# Antibody design against a Mor transcription activator domain-containing protein

The target is a Mor transcription activator domain-containing protein from Bacteroidales, possibly a single domain of it.

Target sequence: MIGIAKIHIKPDTTNFLILQIMKVYELLTFNKELLKRIHTAGLKAEDYKYVDLYHEYVDRSNTGEKMTYIVAILATKYNISERQVYKVIRKFAGEVYTANAVQ

Starting antibody Fv, numbered sequentially along each chain: VH: QVQLVQSGAEVKETGESLNISCKVSGNNLTGLIISWVRQMPGNGLEWMGRIIIDQSVSNYRPSFQGHVTISADKSTSTAYLQWRSLKASDTAMYYCARLNFANPDEEYSPLLFDIWGQGTMVTVSS VL: EIVMTQSPLTLPVTPGAPASISCRSSQSLLDDDGDSYVDWYLQKPGQSPQLLIYLTSNRFSGVPDRFSGSGSGTDFTLKISRVEAEDVGVYYCMQNLKGFDFGQGTRLEIK

In silico complex, binder last:
């Protein structure tokens, strides 16, 4: 029937783990406009797991490592194929329209 | 040139731990990518996982994840395959092999197994 | 996981005769550039595997020109124009588009 979403917050130095309870519809309501923009841009919510991959790609590119080697490192580290790494890099280098209030 | 020399044959019992090694020797030993490949008796080849020695980054075929550990010692250019608790089904020949780029100067290149170790026979009795 | 299926599993060949080994993949192995990601390996009796062919048709360094590979997408073939005694062993195809999956092997025998 009505689901309750549990949010696990990484503990800070004073509180080890803070558990918050939220209904599923509340979680979706709070993030509705963000989820719509992600979907409209052709992105998936699960793409968040490759943000660090892309940052590492940029950092390694700036040190002059060969692309093939960078791709092999990232593929091994993130446990995905080299082809998938290349696709992620191309996708994340792309631009999307962001409709902020002023733009 | 580059050679891969593996540790000697092992005879073990179920439940024991094991660490076998693959030492890489030769010139220009930067950017080494070493895989482990299993060959069960009378069967074909099965990729288990790989490690980039300089980075100490490894991954695994899902069926081996959690059963084996692949590690390396960068200072000796040695890769390791480790079991915490051997099973009888771990009886096999184990090869290490170097992965090298087919097209190293391109933006993307597939990897190929160009140099192989001599193999390490592991026998696990119950 | 991509299943690589080889045929035949055992191939008896008269010395000097041609040999042909088939390999089929459960998924297309073409990339966006039209390359097919299949390699061929030979394991001679009592030896480690050795690379013969990469990217479907490229001979690895030192491999005799009697070995050739062909195919595209899901169907691949290794051919030996004239089999010699030193060619005895087990031949494996392998895909490397998504991870690494070997075929079950084809044992070439001299008859």
């Amino acid at each position: 029937m009505i689901g309750i979403a549990k949010i696990h917050i990484k503990p800070d130095t004073t509180n080890f783990l803070i558990l918050q309870i939220m209904k599923v519809y509340e979680l979706l309501t709070f993030n509705k406009e963000l989820l719509k923009r992600i979907h409209t841009a052709g992105l998936k919510a699960e793409d968040y797991k490759y943000v660090d991959l892309y940052h590492e790609y940029v950092d390694r590119s700036n040190t002059g490592e060969k692309m093939t080697y960078i791709v092999a490192i990232l593929a091994t580290k993130y446990n995905i194929s080299e082809r998938q790494v290349y696709k992620v890099i191309r996708k994340f280098a792309g631009e999307v329209y962001t409709a902020n209030a002023v733009q | 040139q580059v050679q891969l020399v593996q540790s000697g044959a092992e005879v073990k019992e179920t439940g024991e731990s094991l660490n076998i090694s693959c030492k890489v020797s030769g010139n220009n030993l930067t950017g080494l990518i070493i895989s482990w490949v299993r060959q069960m008796p009378g069967n074909g080849l099965e990729w288990m996982g790989r490690i980039i020695i300089d980075q100490s980054v490894s991954n695994y075929r899902p069926s081996f994840q959690g059963h084996v550990t692949i590690s390396a010692d960068k200072s000796t250019s040695t890769a390791y395959l480790q079991w915490r608790s051997l099973k009888a089904s771990d009886t096999a020949m184990y090869y290490c092999a170097r992965l090298n780029f087919a097209n190293p100067d391109e933006e993307y290149s597939p990897l190929l197994f160009d140099i192989w170790g001599q193999g390490t026979m592991v026998t696990v009795s119950s | 996981e991509i299943v690589m299926t080889q045929s035949p599993l055992t191939l008896p060949v008269t010395p000097g005769a041609p040999a042909s080994i088939s390999c089929r993949s459960s998924q297309s192995l073409l990339d966006d550039d039209g390359d097919s990601y299949v390699d061929w390996y030979l394991q001679k009796p009592g030896q480690s595997p050795q690379l013969l062919i990469y990217l479907t048709s490229n001979r690895f360094s030192g491999v005799p020109d009697r070995f050739s590979g062909s195919g595209s997408g899901t169907d691949f073939t290794l051919k030996i124009s004239r089999v010699e005694a030193e060619d005895v062993g087990v031949y494996y195809c392998m895909q490397n588009l998504k991870g690494f999956d070997f075929g079950q092997g084809t044992r070439l025998e001299i008859k």

All structures here are computed, and every statement about binding derives from a prediction of the interface rather than a measurement.

## The first heavy-chain loop

Heavy-chain G31R, applied to the starting design, yields a binder predicted to be tighter. The glycine in CDR-H1 only grazes target Y69, whereas arginine lies against that ring and forms a salt bridge with target E65. Its long, positively charged side chain can serve both an aromatic and an acidic neighbour, and either contact could underlie the gain. This mutant becomes the parent sequence, the design on which further replacements are made and against which they are judged.

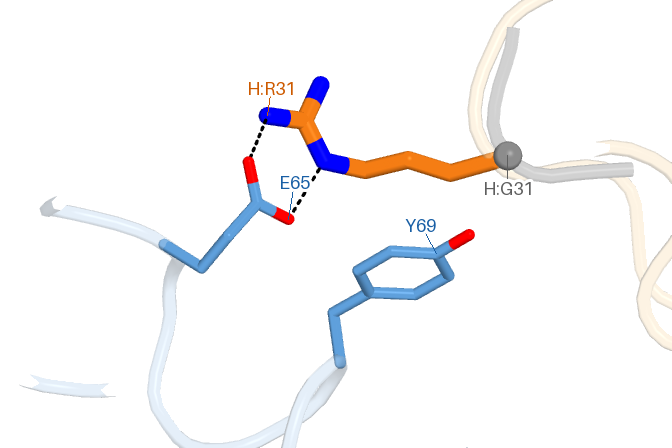
Heavy-chain G31R beside target E65 and Y69, with the old side chain in gray, the new one in orange and target residues in blue. The close-ups each come from a single predicted structure, whose polar contacts are dashed; the text counts only contacts that most of the models share.

In terms of predicted binding, heavy-chain R31N leaves the binder roughly on par with the parent sequence. Asparagine gives up the salt bridge to target E65 but still rests against Y69. This suggests that contact with the tyrosine matters more here than the charge pair. R31 is retained.

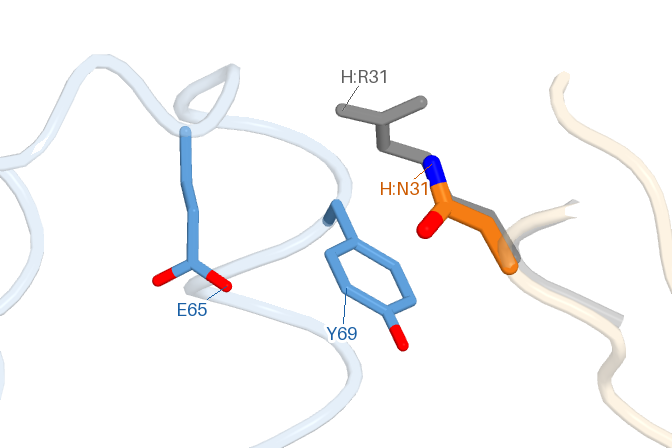
Heavy-chain R31N with target E65 and Y69.

## CDR-H3 and its neighbouring loops

Bearing heavy-chain Y108S, the binder is expected to bind much less strongly. In the parent sequence this CDR-H3 tyrosine lies across target E82, R83 and Y86. The mutant cannot be placed on the target with confidence, so its contacts are unknown. Losing a broad ring with nothing to compensate may be responsible, although that does not establish that the position must be aromatic. The mutant is discarded.

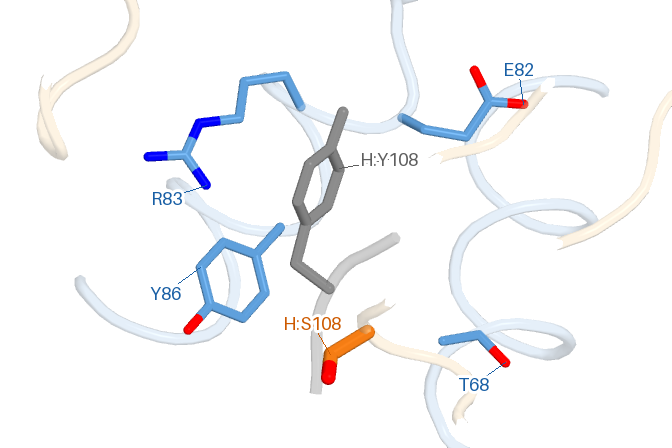
Heavy-chain Y108S, laid onto the earlier design's pose, with target T68, E82, R83 and Y86.

Heavy-chain F101H + light-chain D33W is predicted to be strongly detrimental to binding. Before the change, heavy-chain F101 sits against target T68, Y69 and A72, and light-chain D33 in CDR-L1 forms a salt bridge with target R83. The pair makes the first site more polar and puts a bulky, uncharged ring at the second. No reliable pose emerges, and this mutant alone cannot divide the blame. Neither replacement is kept.

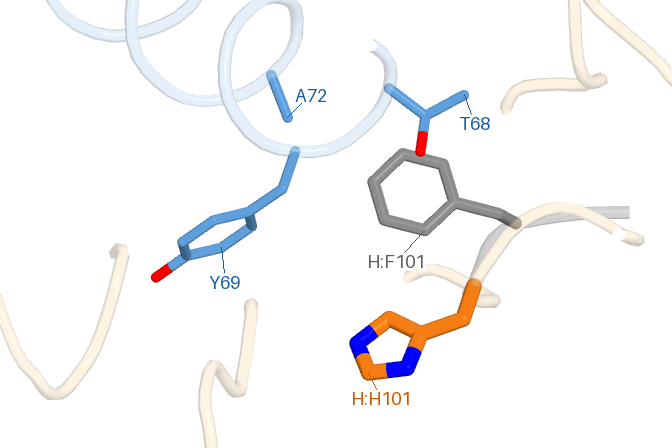
Heavy-chain F101H, laid onto the earlier design's pose, with target T68, Y69 and A72.

Heavy-chain I33M + D105G yields what is modelled as a looser binder. Methionine, like the isoleucine before it in CDR-H1, only brushes target A72. In CDR-H3, the aspartate's salt bridge with target K66 disappears, and glycine makes no lasting contact. Heavy-chain R50 gains packing against target T76, but heavy-chain R31, P104 and Y108 lose, respectively, the bridge to E65, the backbone hydrogen bond to T68 and the contact with R83. Releasing a charged anchor may loosen the loop, though the methionine could also contribute. The parent sequence stands.

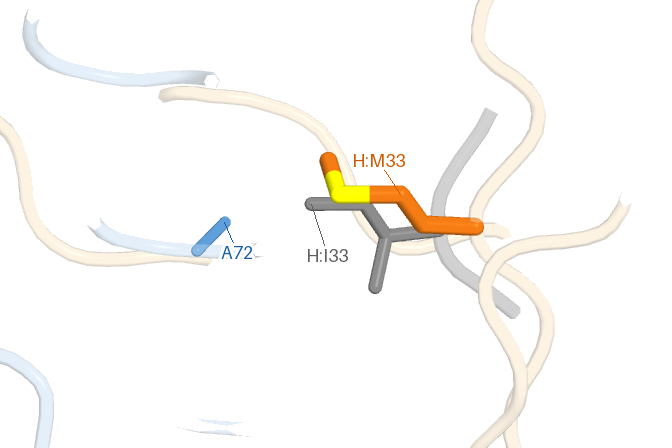
Heavy-chain I33M with target A72.

In terms of binding, heavy-chain Y108G + light-chain G99Y presumably makes the binder superior to the parent sequence. Heavy-chain position 108 trades its ring contacts with target E82, R83 and Y86 for backbone hydrogen bonds to R83 and Y86. In CDR-L3, where glycine scarcely reached target S81, tyrosine settles against I80 and S81 and hydrogen-bonds to the backbone of A75 and I80. Meanwhile heavy-chain F101 loses contact with A72, and heavy-chain E107 loses its hydrogen bond to Y86.

The contrast with Y108S is instructive. Glycine may let the main chain approach the target in a way serine cannot, or the new tyrosine may more than repay the loss of the old one. Neither replacement is isolated, so the credit belongs to the pair, and both enter the parent sequence.

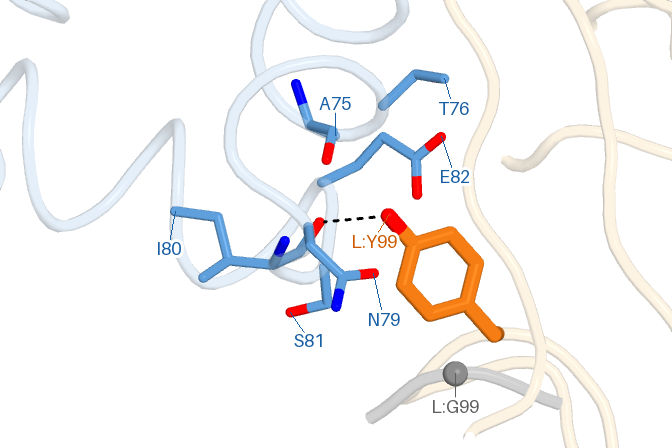
Light-chain G99Y with target A75, T76, N79, I80, S81 and E82.

## CDR-H2 and CDR-L1

With heavy-chain V57L, the binder is predicted to bind more strongly. Valine in CDR-H2 touches target T76, while the longer leucine lies against K77, whose hydrocarbon stem offers a nonpolar surface. Elsewhere, light-chain D31 acquires a salt bridge with target K87. The benefit may therefore come from local fit, from a small shift of the whole antibody, or from both. L57 is carried forward.

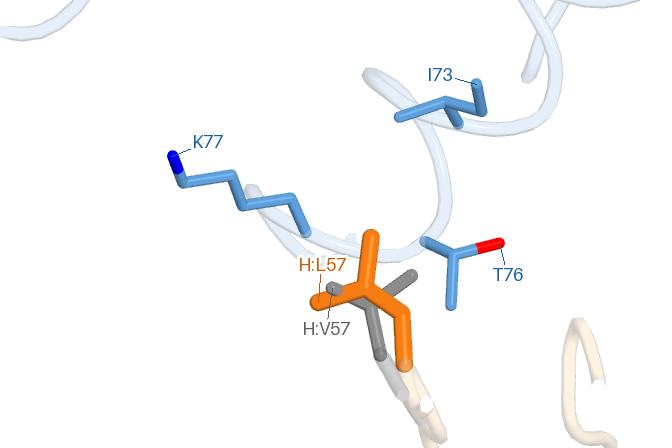
Heavy-chain V57L with target I73, T76 and K77.

Light-chain D32T is predicted to be about neutral for binding. Although this CDR-L1 aspartate pairs with target R83 in the starting design, in the current parent sequence it only skims K87 and R90. Threonine likewise just reaches K87. A charge so loosely engaged probably contributes little, even beside basic residues. D32 stays.

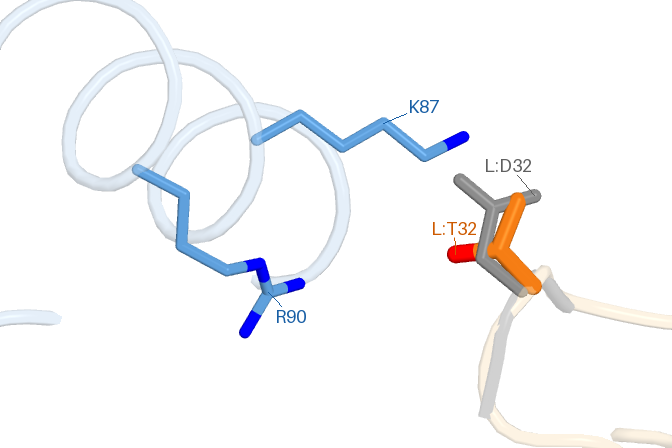
Light-chain D32T with target K87 and R90.

Heavy-chain I52V yields a binder computed to be about equivalent to the parent sequence. Isoleucine in CDR-H2 covers target Y69, A72 and I73, whereas the smaller valine contacts Y69 and T76. Heavy-chain I33 now meets Y69, and heavy-chain F101 regains A72. Neighbouring hydrophobic side chains thus appear to make up for the missing methyl group. The replacement is not adopted.

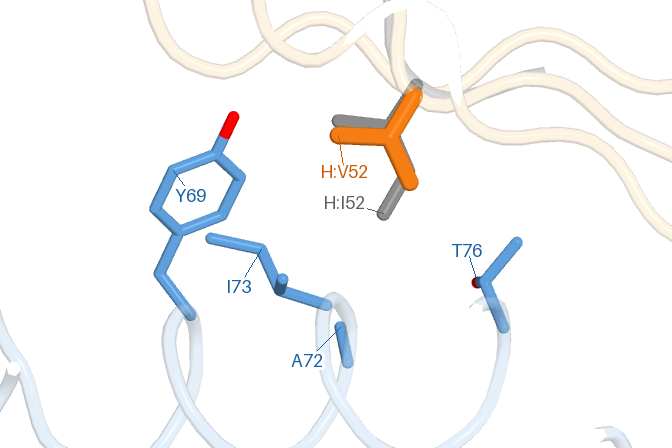
Heavy-chain I52V with target Y69, A72, I73 and T76.

## CDR-H3 and the surrounding contacts

As far as predicted binding goes, heavy-chain N103S is on a level with the parent sequence. Asparagine and serine both make only glancing contact with target T68, so this CDR-H3 position seems to have little to lose. N103 remains.

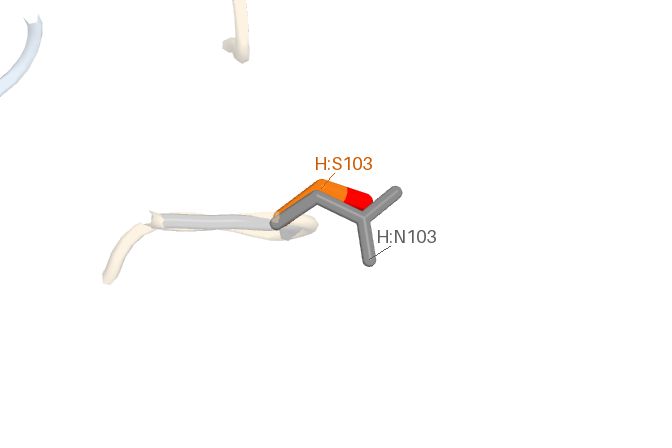
Heavy-chain N103S, with no target residue near enough to be drawn.

Bearing heavy-chain F101H + N103Y, the binder is expected to bind with essentially unchanged strength. Histidine keeps the phenylalanine's contact with target T68, gives up Y69 and hydrogen-bonds to E82. Tyrosine at 103 remains as marginal to T68 as asparagine was. Heavy-chain R50 loses its salt bridge with E82, while heavy-chain L111 and R31 come to rest against E82 and K66, respectively. The acid in effect changes partners, which may explain the even result. The parent sequence is unchanged.

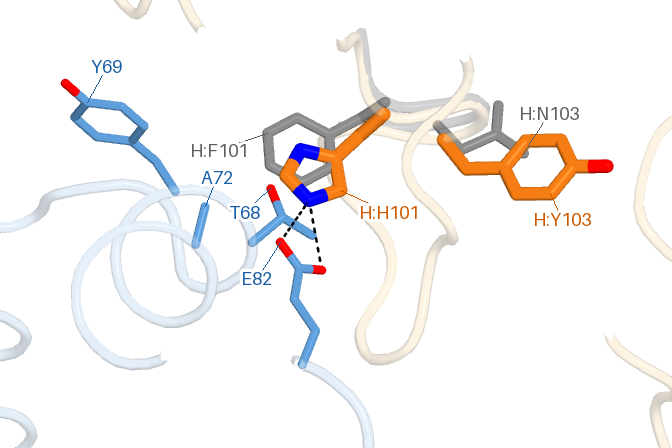
Heavy-chain F101H + N103Y with target T68, Y69, A72 and E82.

Heavy-chain R31H + F101L is predicted to be detrimental to binding. Histidine at 31 still meets target Y69 but loses the bridge to E65, and leucine at 101 holds T68 but not Y69. CDR-H3 also rearranges: the backbone hydrogen bond of P104 moves from target T68 to K66, D105 loses its bridge to K66, and G108 loses its bond to Y86. Since R31N shed the E65 bridge without evident cost, the disturbed loop is the likelier cause, although neither replacement is tested alone. Both are dropped.

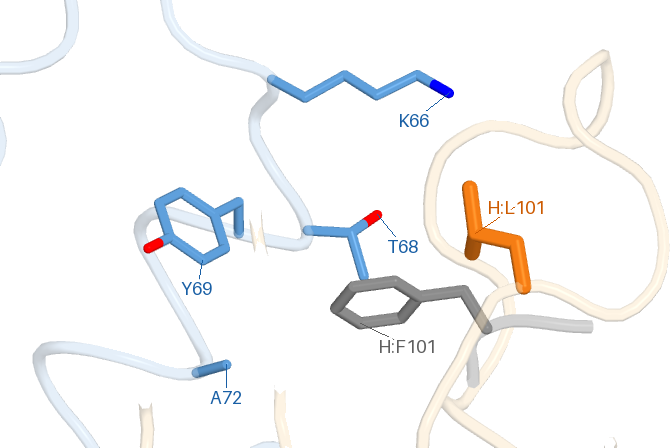
Heavy-chain F101L with target K66, T68, Y69 and A72.

Heavy-chain F101H + light-chain Y37W gives a binder modelled as comparable to the parent sequence. Histidine again keeps target T68, leaves Y69 and bonds to E82, with the same changes at heavy-chain R31, R50 and L111. In CDR-L1, tryptophan preserves the tyrosine's packing against target R83 but not its hydrogen bond. Heavy-chain G108 also loses its bond to R83, and light-chain D31 its bridge to K87. The contacts do not readily explain why these losses cost so little. Neither replacement is kept.

The tolerance of F101H in both recent pairings casts suspicion on light-chain D33W for the earlier large drop, although the parent sequence was different then.

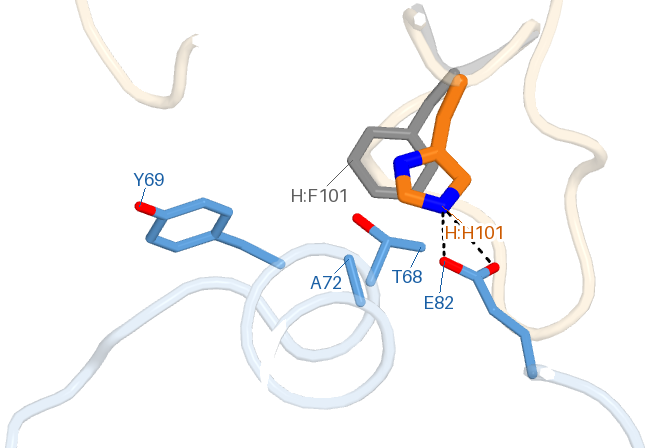
Heavy-chain F101H with target T68, Y69, A72 and E82.

In terms of binding, heavy-chain L111H presumably makes the binder inferior to the parent sequence. The CDR-H3 leucine lies at the margin of target A72 and E82, whereas histidine presses against E82 and hydrogen-bonds to it. However, heavy-chain F101 loses Y69, and heavy-chain R31 comes up against target K66, bringing like charges together. The new bond apparently fails to pay for these shifts and for the loss of a nonpolar side chain. L111 is retained.

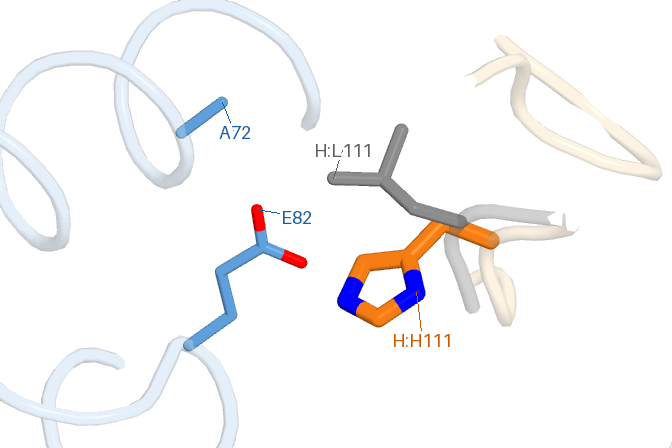
Heavy-chain L111H with target A72 and E82.

Carrying heavy-chain L57I + F101W, the binder is predicted to bind about as strongly as the parent sequence. Isoleucine adds target I73 and T76 to the leucine's contact with K77. Tryptophan meets T68 and Y69 just as phenylalanine does, and heavy-chain R31 gains contact with K66. Both replacements conserve the character of their sites, and the broader contact brings no evident advantage. The pair is not adopted.

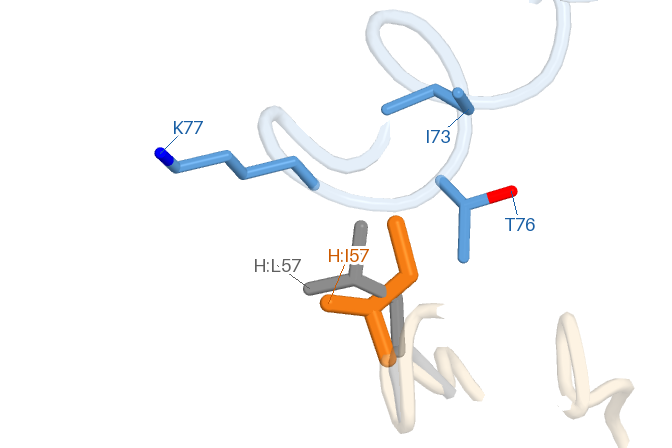
Heavy-chain L57I with target I73, T76 and K77.

## The resulting interface

The best design combines heavy-chain G31R + V57L + Y108G with light-chain G99Y. It is predicted to bind far better than the starting design, and its modelled interface is of moderate confidence.

Final sequence: VH: QVQLVQSGAEVKETGESLNISCKVSGNNLTRLIISWVRQMPGNGLEWMGRIIIDQSLSNYRPSFQGHVTISADKSTSTAYLQWRSLKASDTAMYYCARLNFANPDEEGSPLLFDIWGQGTMVTVSS VL: EIVMTQSPLTLPVTPGAPASISCRSSQSLLDDDGDSYVDWYLQKPGQSPQLLIYLTSNRFSGVPDRFSGSGSGTDFTLKISRVEAEDVGVYYCMQNLKYFDFGQGTRLEIK

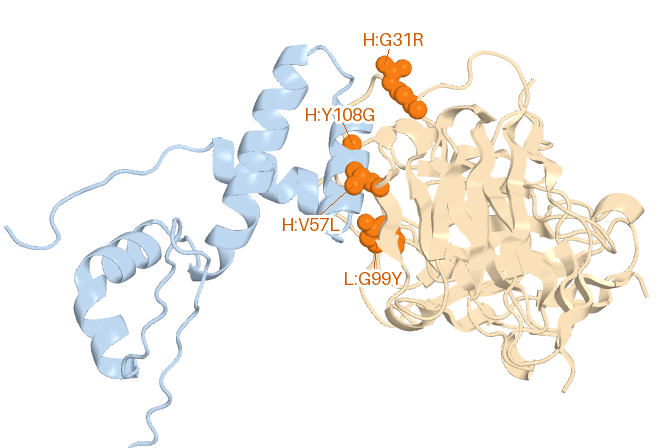
The whole final complex, with the target in pale blue, the binder in pale orange and side chains that differ from the start as orange spheres.

Along the target helix running from T68 to K77, the predictions favor mostly nonpolar cover: isoleucine or valine at heavy-chain 52, leucine or possibly isoleucine at 57, and a ring at 101, where histidine and tryptophan are tolerated in combination with other changes. Heavy-chain 31 does better with arginine or asparagine against target Y69 than with glycine. Polar contacts border this patch, from heavy-chain R50 to target T76 and E82, Q55 to R60, and N59 to N79, though these positions were not varied.

Around target I80 to Y86, the predictions favor light-chain Y99 together with heavy-chain G108, a pairing that relies on backbone hydrogen bonds as well as packing. They also favor keeping acids opposite the target's basic residues, with heavy-chain D105 at K66 and light-chain D31 and D33 at R83 and K87, and a ring at light-chain 37 against R83. Light-chain 32 and heavy-chain 103 appear permissive. The changes to avoid are serine at heavy-chain 108 without compensation, histidine at heavy-chain 111, and combinations that strip the acid from heavy-chain 105 or light-chain 33 or disturb the hold of CDR-H3 on target K66 and T68.